The target is ketosteroid isomerase from Sphingobacteriaceae: MKNAMILHKANEFVKKGNYESFLAYCTQDTKWVFVGERILEGRDKVREYMKEFYLEPPVFTVEKTIEDGSYVTVTGEITLKAANGTYNHYDYCDVWRFENGKIAELKAFVIEKKS

The starting design is a minibinder of 94 residues: SSMSIAEILMELQRLNRIEQRLERALRRAEEKKAQGENSAREIMFLQMNLQRVRERMAALRAEGRARIAESGGSNSMLARMLEALIRAIDAQQQ

Predicted starting complex, target first:
Amino acid sequence: MKNAMILHKANEFVKKGNYESFLAYCTQDTKWVFVGERILEGRDKVREYMKEFYLEPPVFTVEKTIEDGSYVTVTGEITLKAANGTYNHYDYCDVWRFENGKIAELKAFVIEKKS
Amino acid sequence: SSMSIAEILMELQRLNRIEQRLERALRRAEEKKAQGENSAREIMFLQMNLQRVRERMAALRAEGRARIAESGGSNSMLARMLEALIRAIDAQQQ
């Protein structure tokens, strides 16, 4: 539960829009992989991504958090309204790897479910 | 915890610009998906941000209407500007 508590504290900064405090929880060589889409190598690349895409603090719905060793896995389902008035349904799975209490890696999986 | 009319106006203007940026980014991400690129996480993330922005704007519009009513109507320039912005946003989101 130690790393899951650290992840929670780090994500509370994201909710407040304090992205520099969140980045302090990341290793300098942190690596974020959005599977099949994008790879961000290093804290500076993560900072650049957050400046572009975190224009308002995101709010995630978390269904499960599983910690085993240096890994914390967070899963959930989310339903979001599309521009055309229909709804998109997603399952997500974020696998966070920790080194010495800091975020060393994120591997993020997202699947849009058929409606 | 109550915001002044000026504070509400400034925050609504800020969020309205953010909403426009998110809407443009979402359209670009959807165009990439239509071209066959894997962009499910990007689209999901942009939709989450847009939903939150819209929820905050709705709350501020409700507070703004209450503050205008408390001030005796729309006699001040700031109250008229806020009322006009609220009306414009309501029309856009309806």

The site combines a hydrophobic surface, including target F53, F60, I78, L80, Y90 and V110, with a loop running from Y54 to F60 and charged residues such as E37, E56 and E112. The binder's second helix lays R41, M44, F45 and M48 against the hydrophobic surface, while its first helix meets target L55 and E56 in the loop.

All structures and outcomes here come from computational prediction and scoring of the interface, not from measurement. Each design makes one replacement in the template, the best design so far, and is compared with it.

## Design 1: L22Y

L22Y, in the first helix, gives a far better predicted binder. The original leucine only rests against target L55. Tyrosine keeps that contact and adds hydrogen bonds to the backbone of target F53, L55 and E56. The gain probably arises because the ring supplies nonpolar surface while carrying a hydroxyl out to the loop's main chain, to which a leucine side chain cannot hydrogen-bond. This design becomes the template.

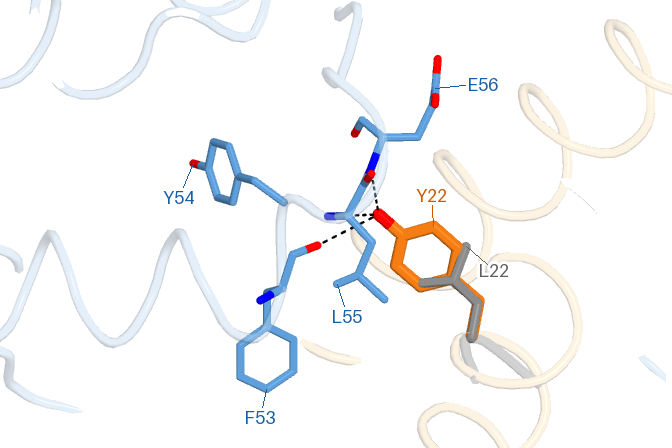
Binder L22Y beside target F53, Y54, L55 and E56, with the old side chain gray, the new one orange and target residues blue. Throughout, dashed lines are the polar contacts of just the one model drawn; the description keeps to bonds found in a majority of the models.

## Design 2: A40P

With A40P, at the start of the second helix, the score is about the same. Alanine makes a backbone hydrogen bond to target E37. Proline, which has no amide hydrogen, loses that bond but leans against target E37 and V110, and binder S39 also settles against E37. The added packing may simply offset the lost bond. The template keeps A40.

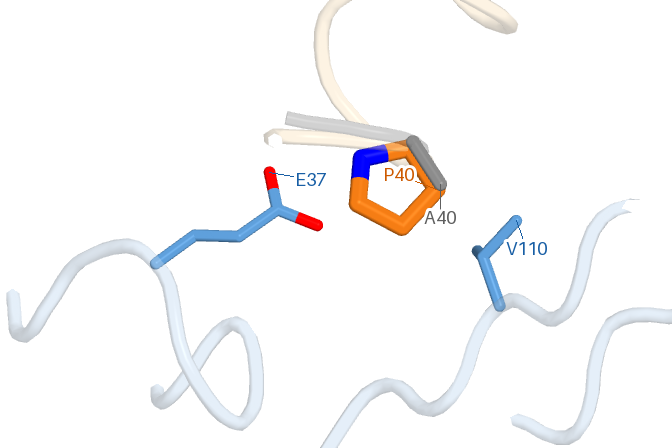
Binder A40P with target E37 and V110.

## Design 3: Q51R

Q51R, in the second helix, is neither superior nor inferior by the score. Glutamine just grazes target L80 and K81, whereas arginine lies more fully against L80. It forms no salt bridge, and a little more contact at this edge of the site seems to count for little. Q51 stays.

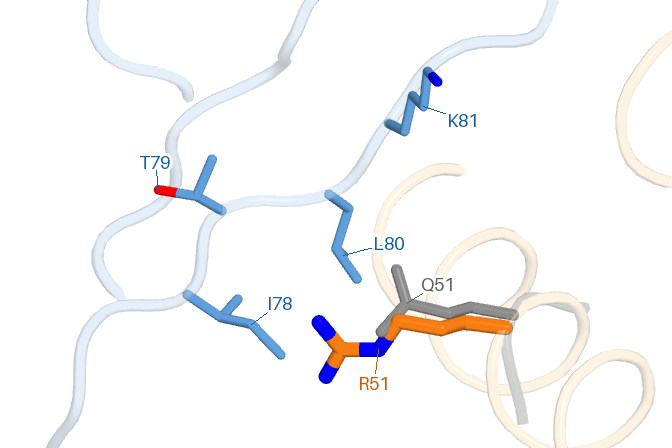
Binder Q51R near target I78, T79, L80 and K81.

## Design 4: N49Q

N49Q, also in the second helix, is superior by the score. Asparagine hardly reaches target F53 and P58. Glutamine, longer by one methylene, sits against target P58 and hydrogen-bonds to the backbone of E56. The extra reach appears to bring the same amide chemistry within range of the loop that binder Y22 already holds. The template now carries L22Y+N49Q.

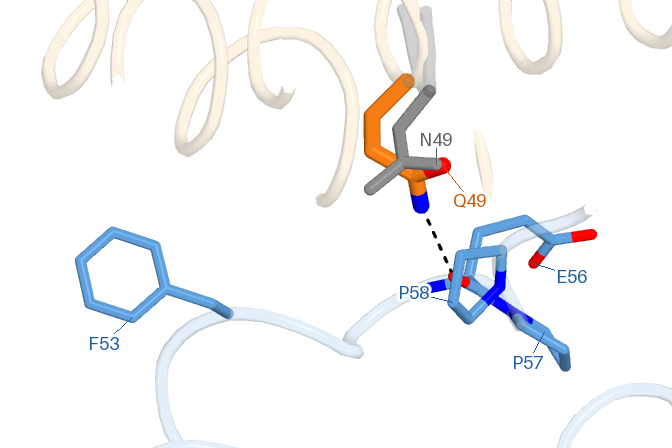
Binder N49Q with target F53, E56, P57 and P58.

## Design 5: Y22F

Y22F makes a far poorer predicted binder. Phenylalanine contacts target F53 and L55, as the template's tyrosine does, but the hydrogen bonds to the backbone of F53, L55 and E56 disappear. Among other shifts, binder R21 loses target L55 and binder Q49 loses target P58. Since the two side chains differ only by a hydroxyl, this comparison strongly suggests that the value of Y22 depends on its hydrogen bonding. Tyrosine is retained.

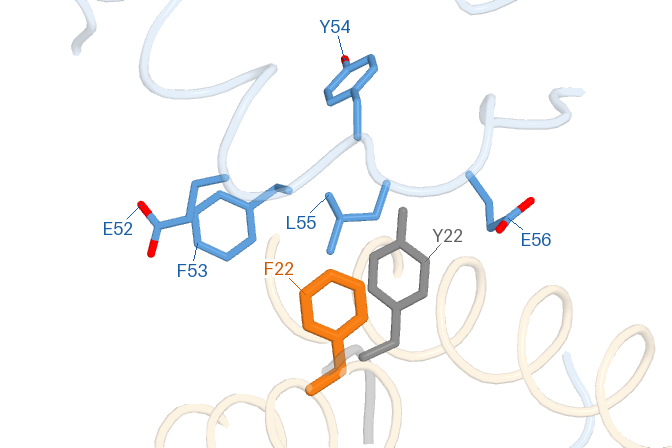
Binder Y22F alongside target residues E52 to E56.

## Design 6: R41Y

The second-helix replacement R41Y yields a comparable predicted binder. Both side chains lie against target F34 and V110, and the backbone hydrogen bond to target E37 survives. Tyrosine gives up arginine's hydrogen bond to target Y49 and picks up contact with A108. A positive charge therefore seems dispensable here, provided that a large side chain covers the nonpolar surface. The template keeps R41.

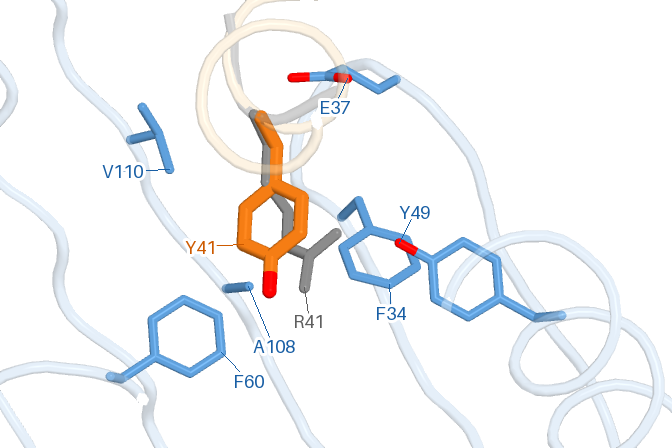
Binder R41Y among target F34, E37, Y49, F60, A108 and V110.

## Design 7: M48R

M48R is far inferior by the score. From the middle of the second helix, methionine nestles among target F60, I78 and L80. The arginine variant cannot be placed reliably on the target, so its contacts are unknown. A likely cause is the cost of burying a charged group among hydrophobic side chains that cannot replace its bonds to water. M48 stays.

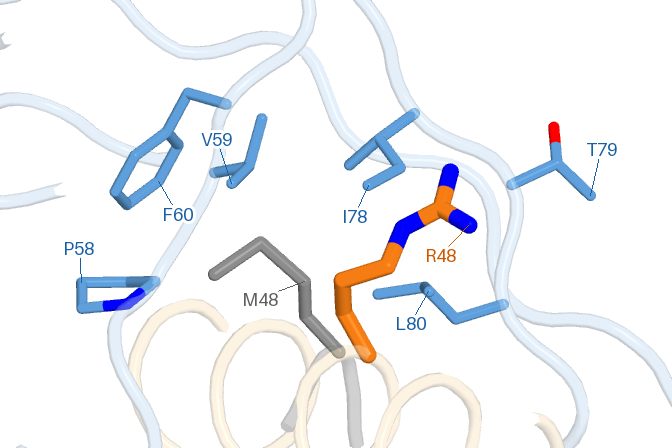
Binder M48R, overlaid on the template's pose, near target P58, F60, I78 and L80.

## Design 8: Y22R

With Y22R, the design is a much poorer predicted binder. Arginine still touches target L55, but it hydrogen-bonds to the backbone of target E52 in place of F53, L55 and E56, and the ring contact with F53 is gone. Elsewhere, binder R41 exchanges its bond to target Y49 for a salt bridge with target D94, which does not rescue the design. Position 22 apparently needs a polar group in the particular place where tyrosine holds it, and Y22 remains.

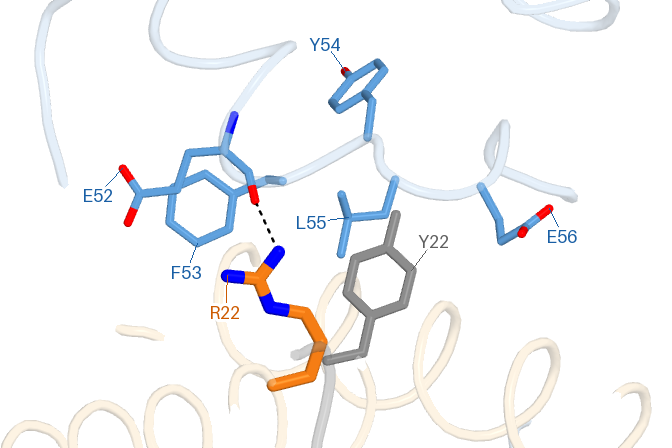
Binder Y22R alongside target residues E52 to E56.

## Design 9: S39T

S39T, in the loop between the first two helices, leaves the score essentially level. Serine and threonine both merely brush target E37. Small adjustments follow nearby, with binder N38 moving against target G36 and E37, but the added methyl group finds no substantial contact of its own. The replacement is not carried forward.

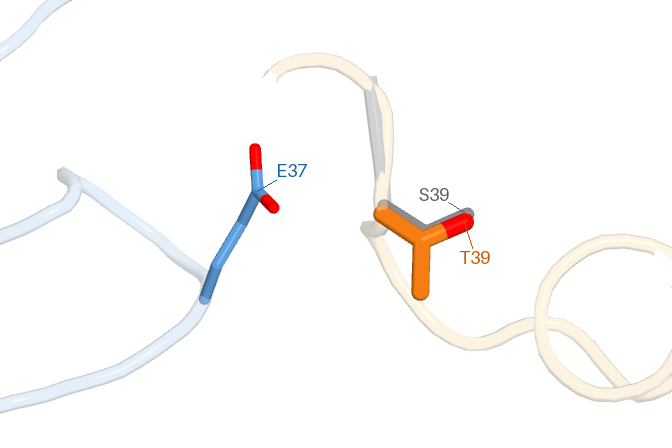
Binder S39T next to target E37.

## Design 10: S39A

S39A produces a predicted binder on a par with the template. Alanine has the same faint contact with target E37 as serine, and binder F45 slips away from target F60 without evident cost. Together with the threonine result, this suggests that the hydroxyl at position 39 contributes little. S39 is kept.

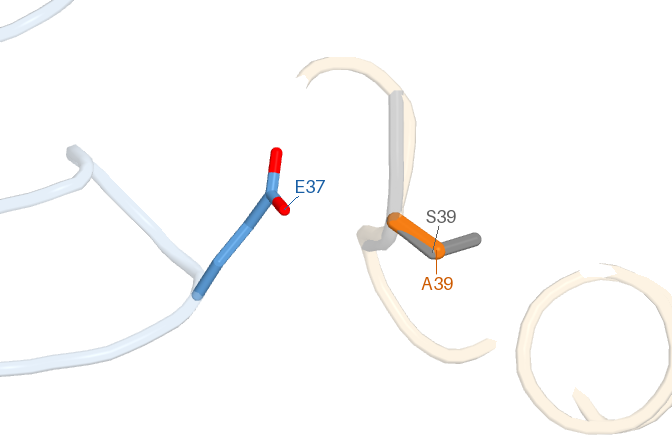
Binder S39A next to target E37.

## Design 11: M44R

M44R, in the second helix, gives a far poorer predicted binder. Methionine fits against target I78, Y90, Y92 and V110, a patch of aliphatic and aromatic side chains on the strands. No dependable arrangement of the complex emerges with arginine. It is long and flexible like methionine, but its charged tip is probably ill suited to this largely nonpolar patch. The template keeps M44.

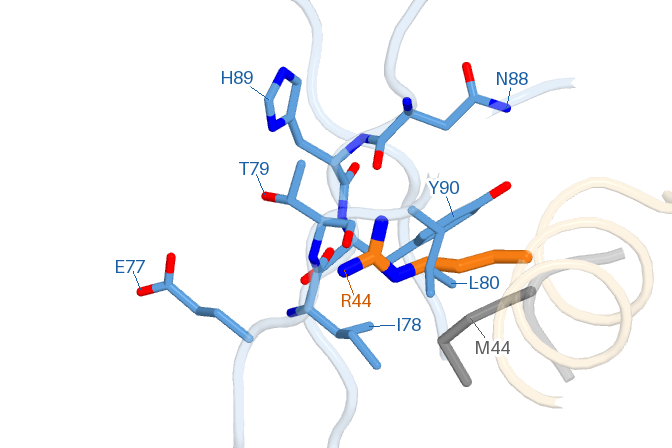
Binder M44R, overlaid on the template's pose, near target I78, L80, N88 and Y90.

## Design 12: F45I

By the score, F45I is inferior to the template. This second-helix phenylalanine spans target F53, Y54, P58 and F60, whereas isoleucine reaches only Y54 and F60. Binder Y22 also loses its hydrogen bond to the backbone of target E56. Hydrophobicity alone seems insufficient, as the shorter, branched side chain cannot cover the same area as a flat ring. F45 stays.

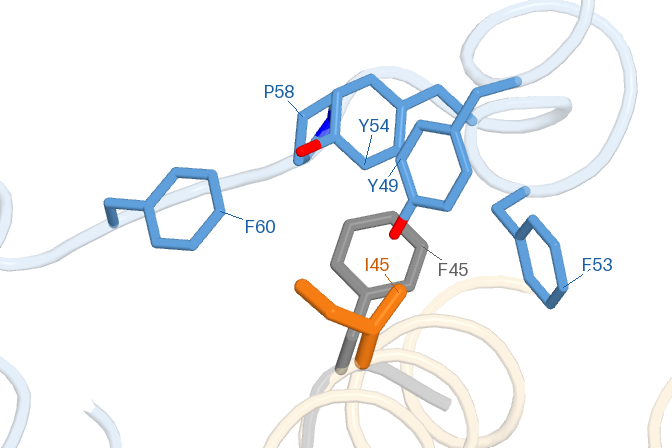
Binder F45I among target Y49, F53, Y54, P58 and F60.

## Design 13: R52M

R52M, further along the second helix, is greatly inferior by the score. In the template, arginine hydrogen-bonds to the backbone of target P57. A methionine side chain cannot donate such a bond, and the variant's position on the target is too uncertain to read contacts from. The loss of a polar anchor on the loop is a plausible explanation. R52 is retained.

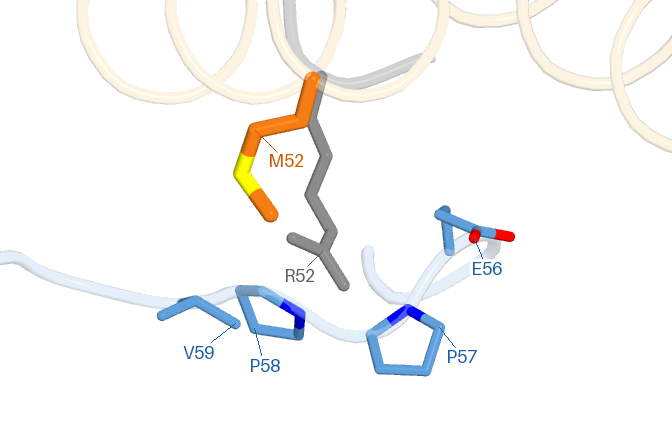
Binder R52M, overlaid on the template's pose, near target E56, P57, P58 and V59.

## Design 14: R21I

The first-helix replacement R21I scores much like the template. Arginine and isoleucine each rest against target L55. Arginine presumably makes this contact through its aliphatic stem, so a plain hydrocarbon can stand in for it. With no clear gain, the template keeps R21.

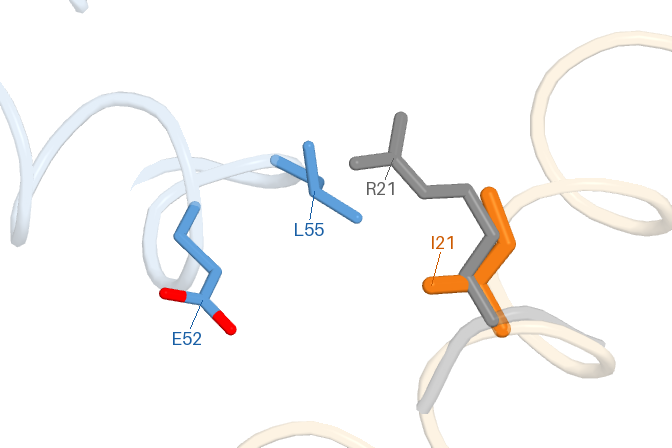
Binder R21I with target E52 and L55.

## Design 15: N38A

N38A, in the binder's connecting loop, makes an equivalent predicted binder. Asparagine only skims target G36 and E37, and alanine does likewise. The amide has no hydrogen bond to the target to lose, which may be why trimming it matters so little. N38 stays.

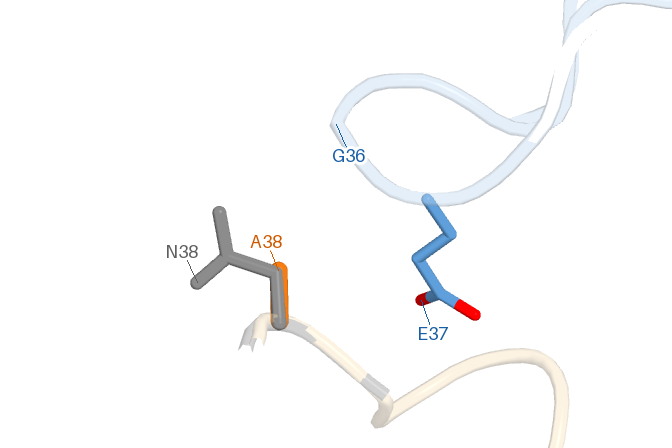
Binder N38A with target G36 and E37.

## Design 16: M44N

M44N results in a much poorer predicted binder. Methionine's contacts with target I78, Y90, Y92 and V110 have no counterpart to examine, because the variant finds no trustworthy placement. Asparagine is probably too short and polar for this patch. Since both a long charged residue and a short neutral amide fare badly, position 44 appears to need nonpolar bulk. M44 is kept.

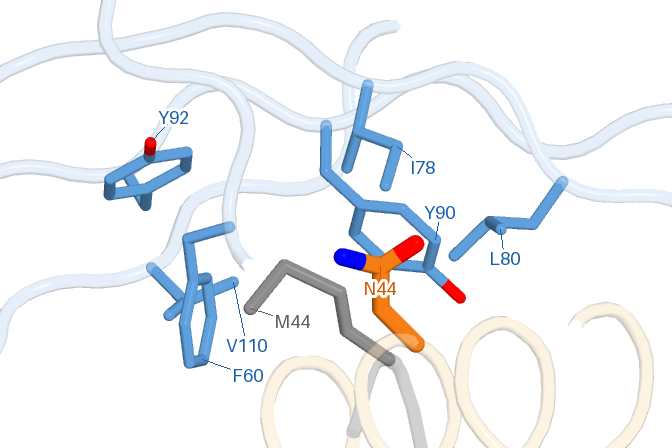
Binder M44N, overlaid on the template's pose, among target F60, I78, L80, Y90, Y92 and V110.

## The resulting design

The best design overall carries L22Y+N49Q: SSMSIAEILMELQRLNRIEQRYERALRRAEEKKAQGENSAREIMFLQMQLQRVRERMAALRAEGRARIAESGGSNSMLARMLEALIRAIDAQQQ

It is a far better predicted binder than the starting design, and its interface is modelled with confidence.

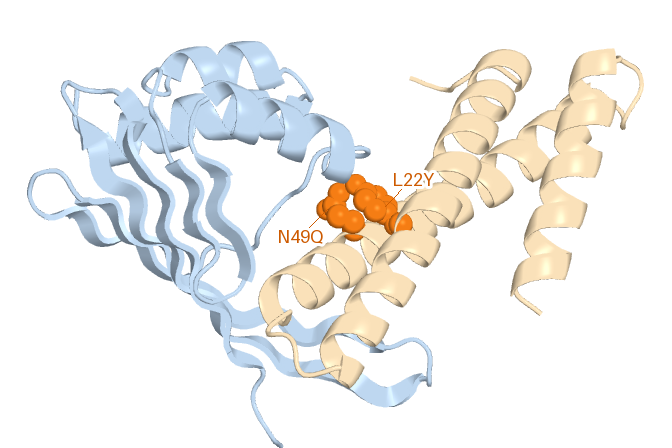
The whole final complex, with the target pale blue, the binder pale orange and the side chains changed by L22Y+N49Q as orange spheres.

## What this target wants

The predictions favor a binder that covers the hydrophobic surface while hydrogen-bonding to the main chain in and beside the adjoining loop. Binder M44 and M48 supply flexible nonpolar side chains for the patch around target F60, I78, L80 and Y90, and the ring of binder F45 serves better than isoleucine. The polar anchors are binder Y22, whose hydroxyl reaches the backbone of target F53, L55 and E56; binder Q49, long enough to reach the backbone of target E56; and binder R52, bonded to the backbone of target P57.

Binder positions 21, 38, 39, 40, 41 and 51 tolerate the replacements tried but gain nothing clear from them. The predictions argue against charge at 44 or 48, a small polar residue at 44, a smaller branched residue at 45, and any replacement at 22 or 52 that removes or redirects the hydrogen bonds to the target's backbone.